Reshaping a nanobody against a Treponema denticola DUF3997 protein

The surface our nanobody covers has two parts: a stretch near the target's amino terminus, running through a short helix into a strand, and a loop rich in aromatic and charged side chains. The target is a DUF3997 domain-containing protein from Treponema denticola. Nothing here is measured: the structures are predicted, and each effect comes from comparing computed interfaces.

Here is the target: MSDYLNVSDIPPEVLMYQYDDNFIVAKQKPRRYKEFNYTYNEGYKYSKGLDSEYYWIIKKKEKKNFGPLEYSQFIRLCDEFYVPENLRLN

And here is the starting nanobody: QVQLQESGGGLVQAGGSLRLSCAVSGITVSIHWMYWYRQAPGKQRELVAIINTGGQTKYADSAKGRFTISRDNTKNTVYLQMDNLKPEDTAVYYCNAPKGLAEYWGQGTQVTVSS

A model of the two together, with the target as the first chain:
């Protein structure tokens, strides 16, 4: 993989990730900032709030990002996209 | 090799202004979340400002209205404009870039605000 393609398209905190030639998948927990008097979510819909973990899929060749996903959504999209089992973060 | 190099700190009187720069190599600032933090002696490091990949900015309450984070993608550089400085702003200022599982920091630049 070239140095320009990276997991940095996924918001922090990235907890773990895996990749191959076609996909990057990651587990992410929204970073909290005590210095703000408001919740910073960067416009993302965190369906279970900021204290939960979420999943992301990047289709590298199509340059498309999917997330934040709950675990069940992540697995359904992995099935739909044919993401290899060894990338599914378990 | 990722390097972040802060500059532009110094001594300034209260009410004055400074512009900090963070020259970045090894990563592209336009596609990374970029942060400014500061740490005063004996205190915990605290967040000052964020600029995300889409160019959206957010500020700690202590900085809001006085500080502006920005970037110049052609120079691969992030800035922190600091106006109406107060003695409480005295600290070492750090730029920061999380990337995947890693997090990169500069060496810091000292800002000292005299009353």
């Amino acid at each position: 993989m070239s140095d320009y393609l990276n997991v940095s398209d996924i918001p922090p905190e990235v907890l773990m990730y895996q990749y191959d030639d076609n996909f990057i998948v990651a587990k992410q927990k929204p970073r909290r900032y005590k210095e703000f008097n408001y919740t910073y979510n960067e416009g993302y819909k965190y369906s279970k709030g900021l204290d939960s973990e979420y999943y992301w899929i990047i289709k590298k060749k199509e340059k498309k990002n999917f997330g934040p996903l709950e675990y069940s959504q992540f697995i359904r999209l992995c099935d739909e996209f044919y993401v290899p089992e060894n990338l599914r973060l378990n | 090799q990722v390097q972040l190099q802060e500059s532009g700190g110094g001594l300034v009187q209260a009410g004055g202004s400074l512009r900090l720069s963070c020259a970045v190599s090894g990563i592209t600032v336009s596609i990374h979340w970029m942060y400014w933090y500061r740490q005063a002696p004996g205190k915990q490091r605290e967040l000052v400002a964020i600029i995300n990949t889409g160019g959206q900015t957010k500020y700690a309450d202590s900085a809001k209205g006085r500080f502006t984070i920005s970037r110049d993608n052609t120079k691969n550089t992030v800035y922190l404009q600091m106006d109406n400085l107060k003695p409480e702003d005295t600290a070492v200022y750090y730029c920061n870039a999380p990337k995947g599982l890693a997090e990169y920091w500069g060496q810091g630049t000292q800002v000292t605000v005299s009353s």

Numbering is sequential along each chain, with no antibody scheme. All edits are to the binder, and each mutant is built on the best design so far.

We begin with Asn52Tyr in CDR2 and Lys99Asn and Leu101Lys in CDR3. Asn52 hydrogen-bonds to target Glu42, Lys99 grazes target Ser8, and Leu101 rests on target Val14, Leu15 and Tyr17. With these edits, predicted binding comes out weaker than for the starting design. No reliable pose emerges. A charge on that greasy patch may be costly, but the edits cannot be separated.

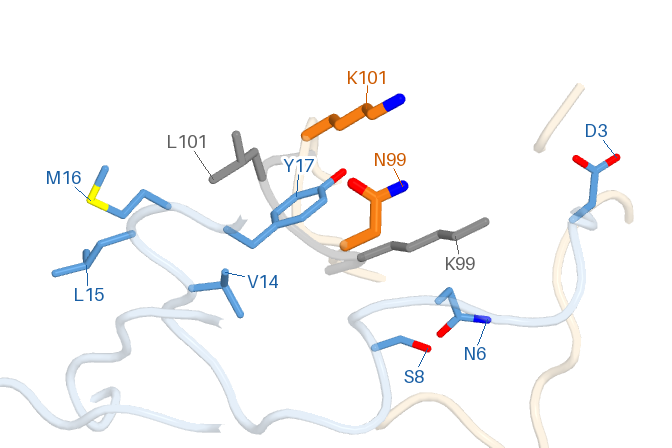
Leu101Lys and Lys99Asn are laid onto the earlier pose near target Ser8, Val14 and Tyr17, with old side chains gray, new ones orange and target residues blue. The close-ups each come from a single predicted structure, whose polar contacts are dashed; the description keeps to bonds found in a majority of the models.

Next is Ile31Leu in CDR1, where isoleucine only brushes target Tyr4, Asn6, Ser8 and Asp9. With leucine included, the binder is expected to underperform the starting design. Its placement becomes uncertain, which such light contacts do not explain.

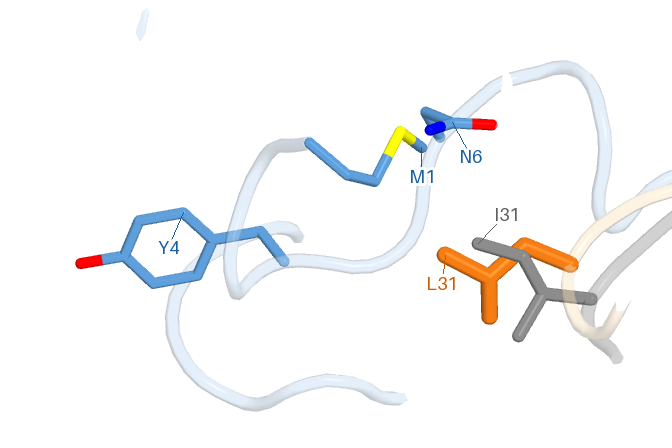
Ile31Leu is shown beside target Met1, Tyr4 and Asn6.

Now take His32Leu, Lys58Leu and Gly100Lys. His32 hydrogen-bonds to target Ser8, Lys58 lies against target Phe36 and Tyr40, and Gly100 skims target Val7, Val14 and Tyr17. For this mutant, binding is expected to decrease, and no convincing complex forms. Perhaps lysine finds little room where glycine sat.

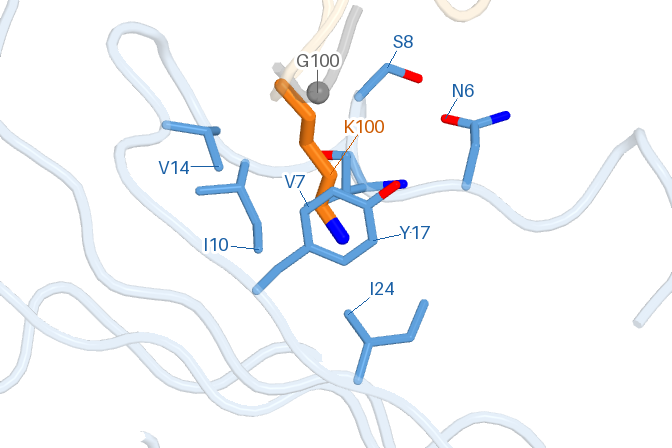
Gly100Lys is laid onto the earlier pose near target Val7, Val14 and Tyr17.

The following mutant combines His32Gly, Trp33Arg and Lys58Phe. His32 and Lys58 sit as just described, while Trp33 covers target Pro11, Pro12 and Glu42. Modeling suggests that the binder gains affinity, and all three edits carry forward. Arg33 forms a salt bridge with target Glu42, packs on Pro11, and hydrogen-bonds to Tyr44 and the Asp9 backbone. Phe58 lies on target Phe36 and Glu42, and Gly32 makes no lasting contact. Binder Thr53 gains a hydrogen bond to target Asp9, while binder Asn52 lets go of Glu42. A cation facing an acid and a ring facing a ring both make sense, though the credit is shared.

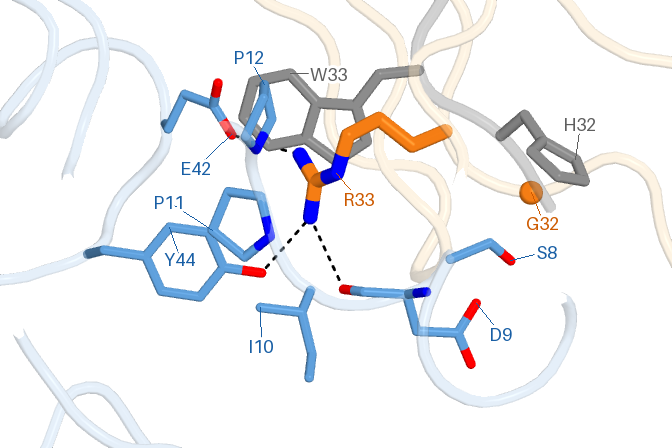
Trp33Arg and His32Gly are shown with target Ser8, Asp9, Pro11, Glu42 and Tyr44.

Then come Arg33Lys and Tyr59Glu. Arg33 holds the network we just saw, and Tyr59 in CDR2 hardly reaches target Phe36. With this pair, predicted binding comes out far weaker than for the best design so far. The pose is unresolved, and either edit could be responsible.

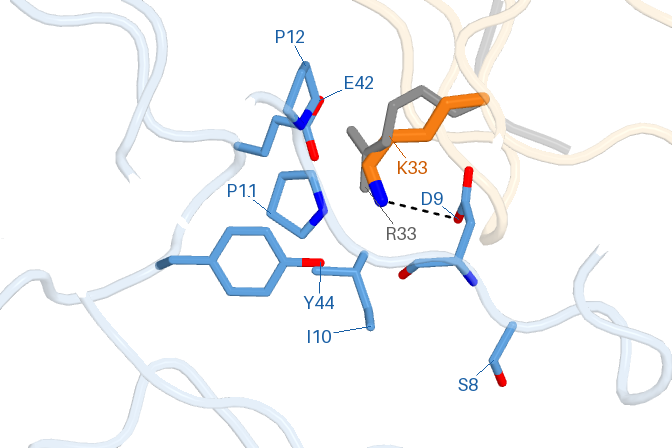
Arg33Lys is shown near target Asp9, Pro11, Glu42 and Tyr44.

Consider Val29Ile, Phe58Tyr and Pro98Lys. Val29 touches target Leu5, Phe58 touches target Phe36 and Glu42, and Pro98 touches target Pro12. As long as these edits are included, the binder is predicted to trail the best design so far badly. There is no dependable structure to inspect, but lysine at 98 might be repelled by the target's nearby Arg31.

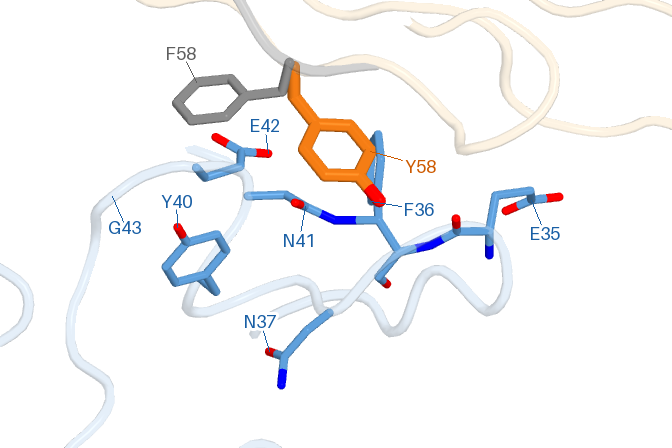
Phe58Tyr is laid onto the earlier pose near target Phe36, Tyr40 and Glu42.

We turn to Ile50Tyr and Glu103Gln. Ile50 in CDR2 packs against target Phe36 and Glu42, and Glu103 in CDR3 pairs with target Arg31 while sitting near the like-charged Glu13. Here binding is expected to fall steeply, with no settled pose. Tyrosine may crowd the loop, and glutamine gives up a salt bridge.

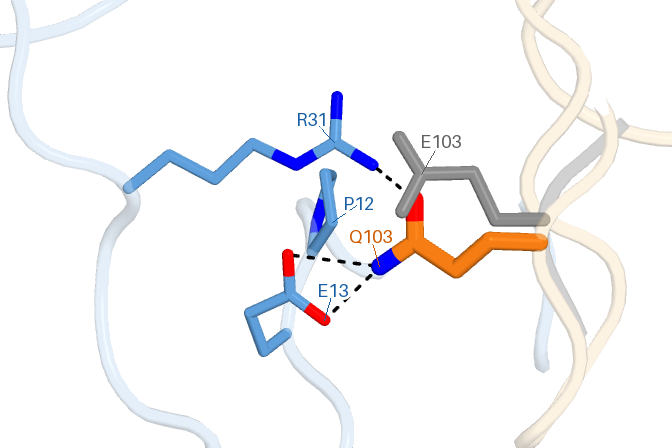
Glu103Gln is shown with target Pro12, Glu13 and Arg31.

Another mutant joins Tyr35Ile to Phe58Tyr and Glu103Gln, whose sites we have just visited. Binder Tyr35 packs on target Pro12 and Tyr33 and hydrogen-bonds to target Tyr33 and Glu42. Modeling suggests a large loss of affinity, and the docking is unclear. Isoleucine cannot make those side-chain hydrogen bonds, though its companions may also matter.

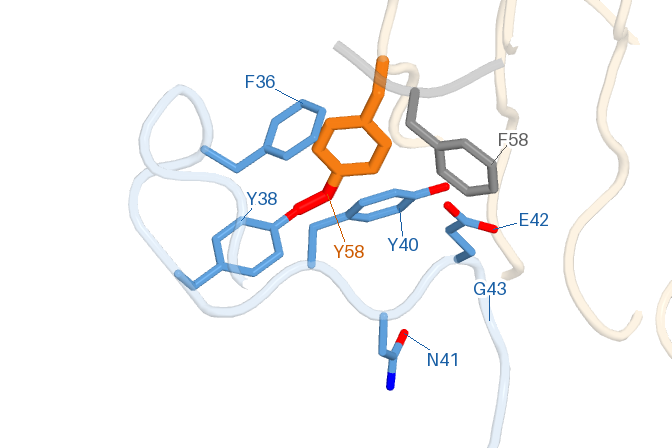
Phe58Tyr is shown among target Phe36, Tyr38, Tyr40 and Glu42.

Now we have Arg33Lys alone, replacing the arginine that reaches target Asp9, Pro11, Glu42 and Tyr44. With this edit, computed binding comes out far weaker, and no trustworthy pose remains. Charge alone is evidently insufficient. Arginine's flat guanidinium group probably bridges partners that lysine's amine cannot hold together.

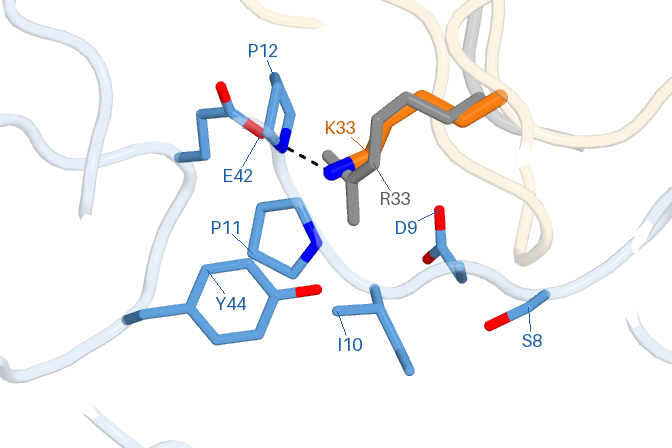
Arg33Lys is shown with target Asp9, Pro11, Glu42 and Tyr44.

Thr53Lys changes the CDR2 residue that hydrogen-bonds to target Asp9. With lysine included, the binder is predicted to track the best design so far closely, so threonine stays. Lys53 forms a salt bridge with that aspartate, apparently trading one polar contact for another of similar worth.

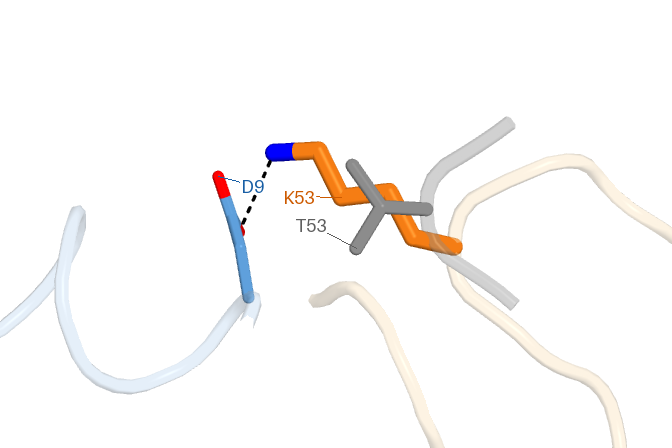
Thr53Lys is shown facing target Asp9.

In CDR3 we next have Pro98Glu and Leu101Val. Proline leans on target Pro12, and leucine on target Val14, Leu15 and Tyr17. Once these edits are made, binding is expected to increase, and both are kept. The pose shifts: Glu98 takes over the salt bridge to target Arg31 from binder Glu103, and Val101 still covers target Val14 and Tyr17. The backbone of binder Ile31 now hydrogen-bonds to target Ser8. A better-placed acid and a smaller hydrophobe may together let the binder seat more snugly.

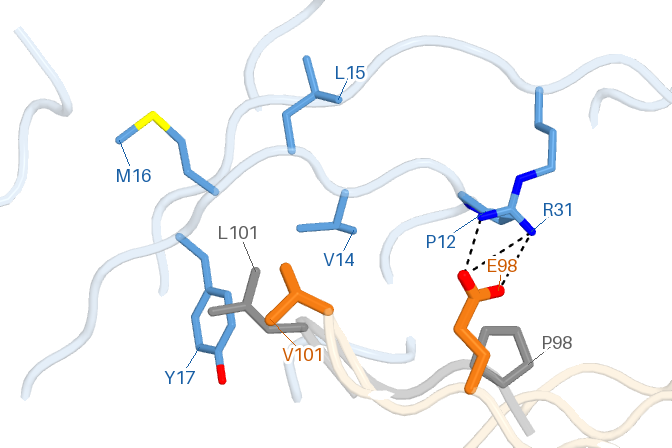
Leu101Val and Pro98Glu are shown with target Pro12, Val14, Tyr17 and Arg31.

Next come Gly32Asp and Thr53Ser. Gly32 grazes target Ser8, while Thr53 packs on Ser8 and hydrogen-bonds to Asp9. Modeling suggests that the binder loses much of its affinity, and it finds no clear placement. The new acid may repel target Asp9, and serine lacks threonine's methyl group for packing.

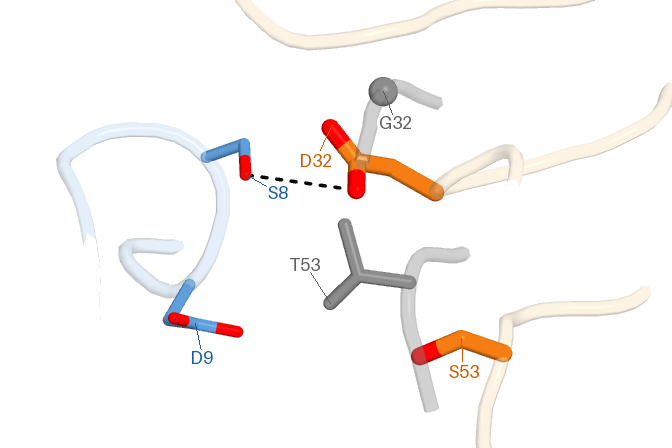
Thr53Ser and Gly32Asp are shown beside target Ser8 and Asp9.

Gly32His and Thr53Arg revisit those sites, together with Lys99Arg, whose lysine just reaches target Ser8. With these edits, predicted binding comes out far weaker. His32 hydrogen-bonds to target Ser8 and Arg53 packs on Asp9, while Arg99 holds nothing steadily. The pose moves, and binder Ile31 loses its backbone bond to Ser8, as does binder Tyr35 its side-chain bond to target Arg31. The new contacts seem to cost more than they return.

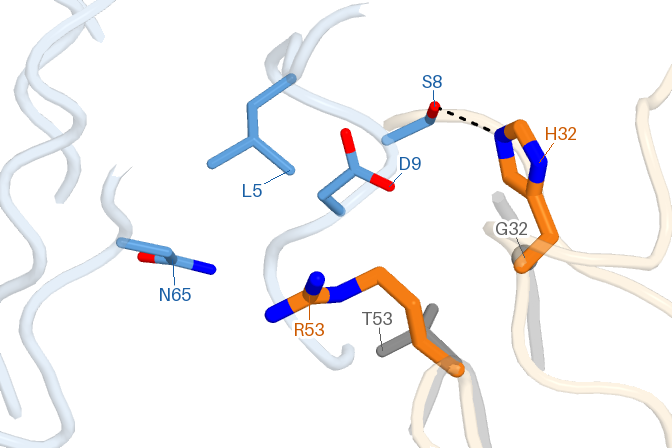
Thr53Arg and Gly32His are shown near target Ser8 and Asp9, with the old binder laid onto the new pose.

Now consider Arg33Tyr and Ile50Phe. In the current pose, Arg33 bonds to the backbone of target Ser8 and Ile10, packs on Pro11 and Pro12, and pairs with Glu42. Ile50 nestles against target Tyr33, Phe36 and Tyr40. With both rings included, the binder is expected to fall far behind, and no credible pose is found. Tyrosine forfeits the salt bridge, and phenylalanine may be too bulky.

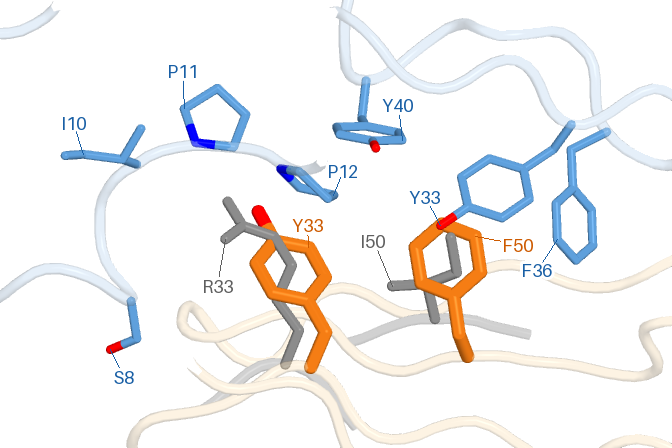
Arg33Tyr and Ile50Phe are shown with target Pro11, Pro12, Tyr33, Phe36 and Tyr40.

Gly32Arg on its own replaces the glycine at the edge of target Ser8. For this mutant, binding is expected to drop sharply, and the complex is poorly defined. Glycine's faint contact offers no explanation.

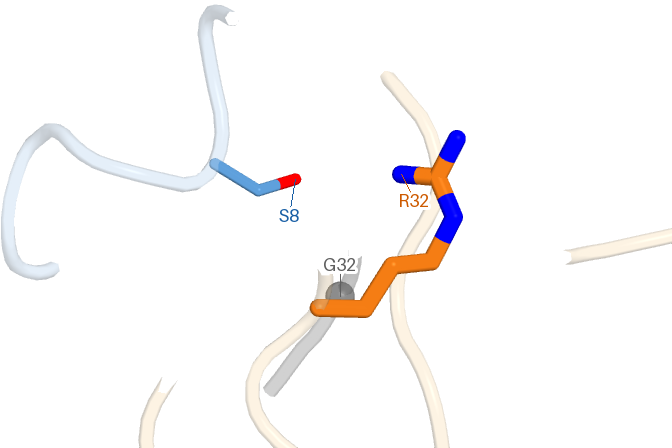
Gly32Arg is laid onto the earlier pose beside target Ser8.

Then we have Ile31Pro, Gly32Tyr and Lys99Leu, all around target Ser8, which Ile31 bonds through its backbone and the other two skim. Modeling suggests that the binder retains its affinity, and the edits are not adopted. Pro31 preserves the backbone bond, Leu99 packs on target Val7 and Ser8, and Tyr32 finds no regular partner. Binder Gly100 loses its own backbone bond to Ser8, so gains and losses may cancel. Notice that bulk at 32 can be tolerated.

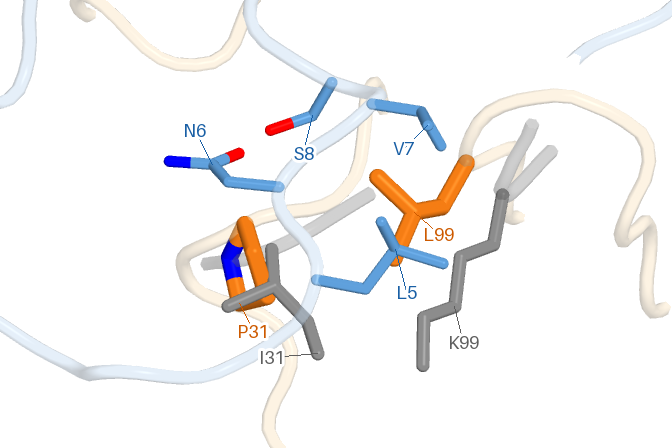
Ile31Pro and Lys99Leu are shown near target Asn6, Val7 and Ser8.

Ile31Thr, Gly32Tyr and Arg33Lys change a run of CDR1 that meets target Ser8 and, through arginine, the prolines and Glu42. With these edits, computed binding comes out far weaker, without a stable placement. Losing arginine is the likeliest cause, given the earlier single edit.

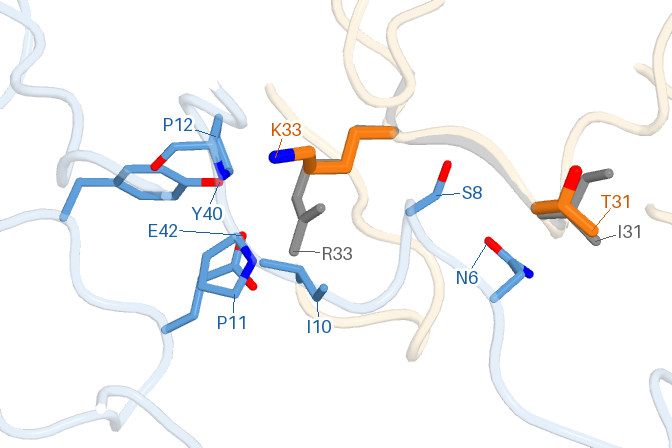
Arg33Lys and Ile31Thr are laid onto the earlier pose near target Ser8, Pro12 and Glu42.

Phe58Asp replaces the ring lying on target Phe36, Tyr40 and Glu42. As long as aspartate is included, the binder is predicted to underperform the best design so far by a wide margin. Asp58 still touches target Phe36 and Tyr40 and hydrogen-bonds to Tyr38, but binder Tyr59 loses its backbone bond to Tyr38. A small acid probably covers this aromatic surface poorly, and it sits near target Glu42.

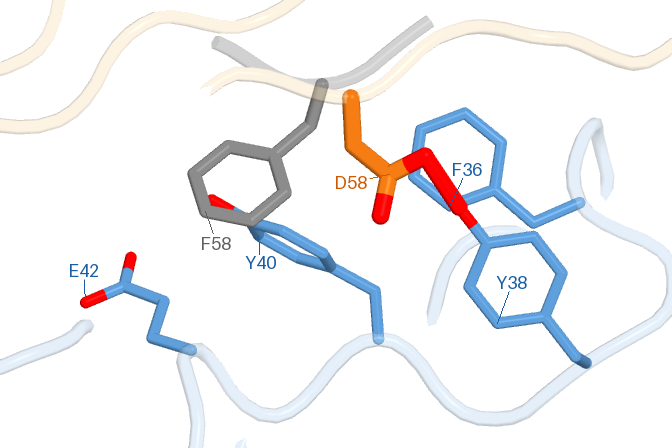
Phe58Asp is shown with target Phe36, Tyr38, Tyr40 and Glu42.

We return to Ile31Leu, now where isoleucine bonds to target Ser8 through its backbone. Once this edit is made, binding is expected to increase, and it is kept. Leu31 preserves that bond and packs on target Tyr4, while binder Arg33 gains a hydrogen bond to target Tyr40 and leaves Pro11. The same edit ranked lower in the starting design, so the intervening changes presumably position leucine to reach Tyr4.

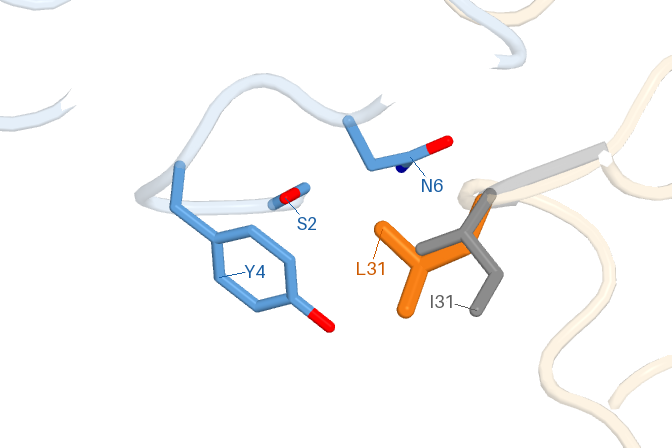
Ile31Leu is shown beside target Ser2, Tyr4 and Asn6.

The best design overall carries Ile31Leu, His32Gly, Trp33Arg, Lys58Phe, Pro98Glu and Leu101Val. It is predicted to bind far better than the start, with a confidently modeled interface.

Its sequence is: QVQLQESGGGLVQAGGSLRLSCAVSGITVSLGRMYWYRQAPGKQRELVAIINTGGQTFYADSAKGRFTISRDNTKNTVYLQMDNLKPEDTAVYYCNAEKGVAEYWGQGTQVTVSS

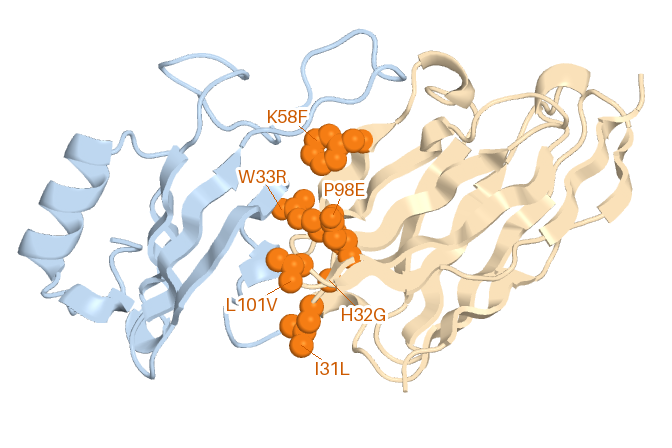
The final complex shows the target in pale blue and the binder in pale orange, with side chains that differ from the start as orange spheres.

So what does this target want? The predictions favor arginine at binder position 33, linking the target's Ser8 backbone to Tyr40 and Glu42, and phenylalanine at 58 beside isoleucine at 50, covering target Phe36 and Tyr40. They favor leucine at 31 against target Tyr4, once the other edits are present, and glutamate at 98 facing target Arg31 together with valine at 101 on target Tyr17. Position 53 suits a partner for target Asp9, such as threonine or lysine. The backbone bonds from binder 31 and 100 to target Ser8, and from framework Leu47 and Asp61 to target Glu35, also look worth preserving.

The predictions most clearly disfavor lysine at 33, aspartate at 58 and arginine at 32. Aromatics at 50, tyrosine at 58 and glutamine at 103 fare poorly too, but are seen only alongside other edits, so those warnings are less certain.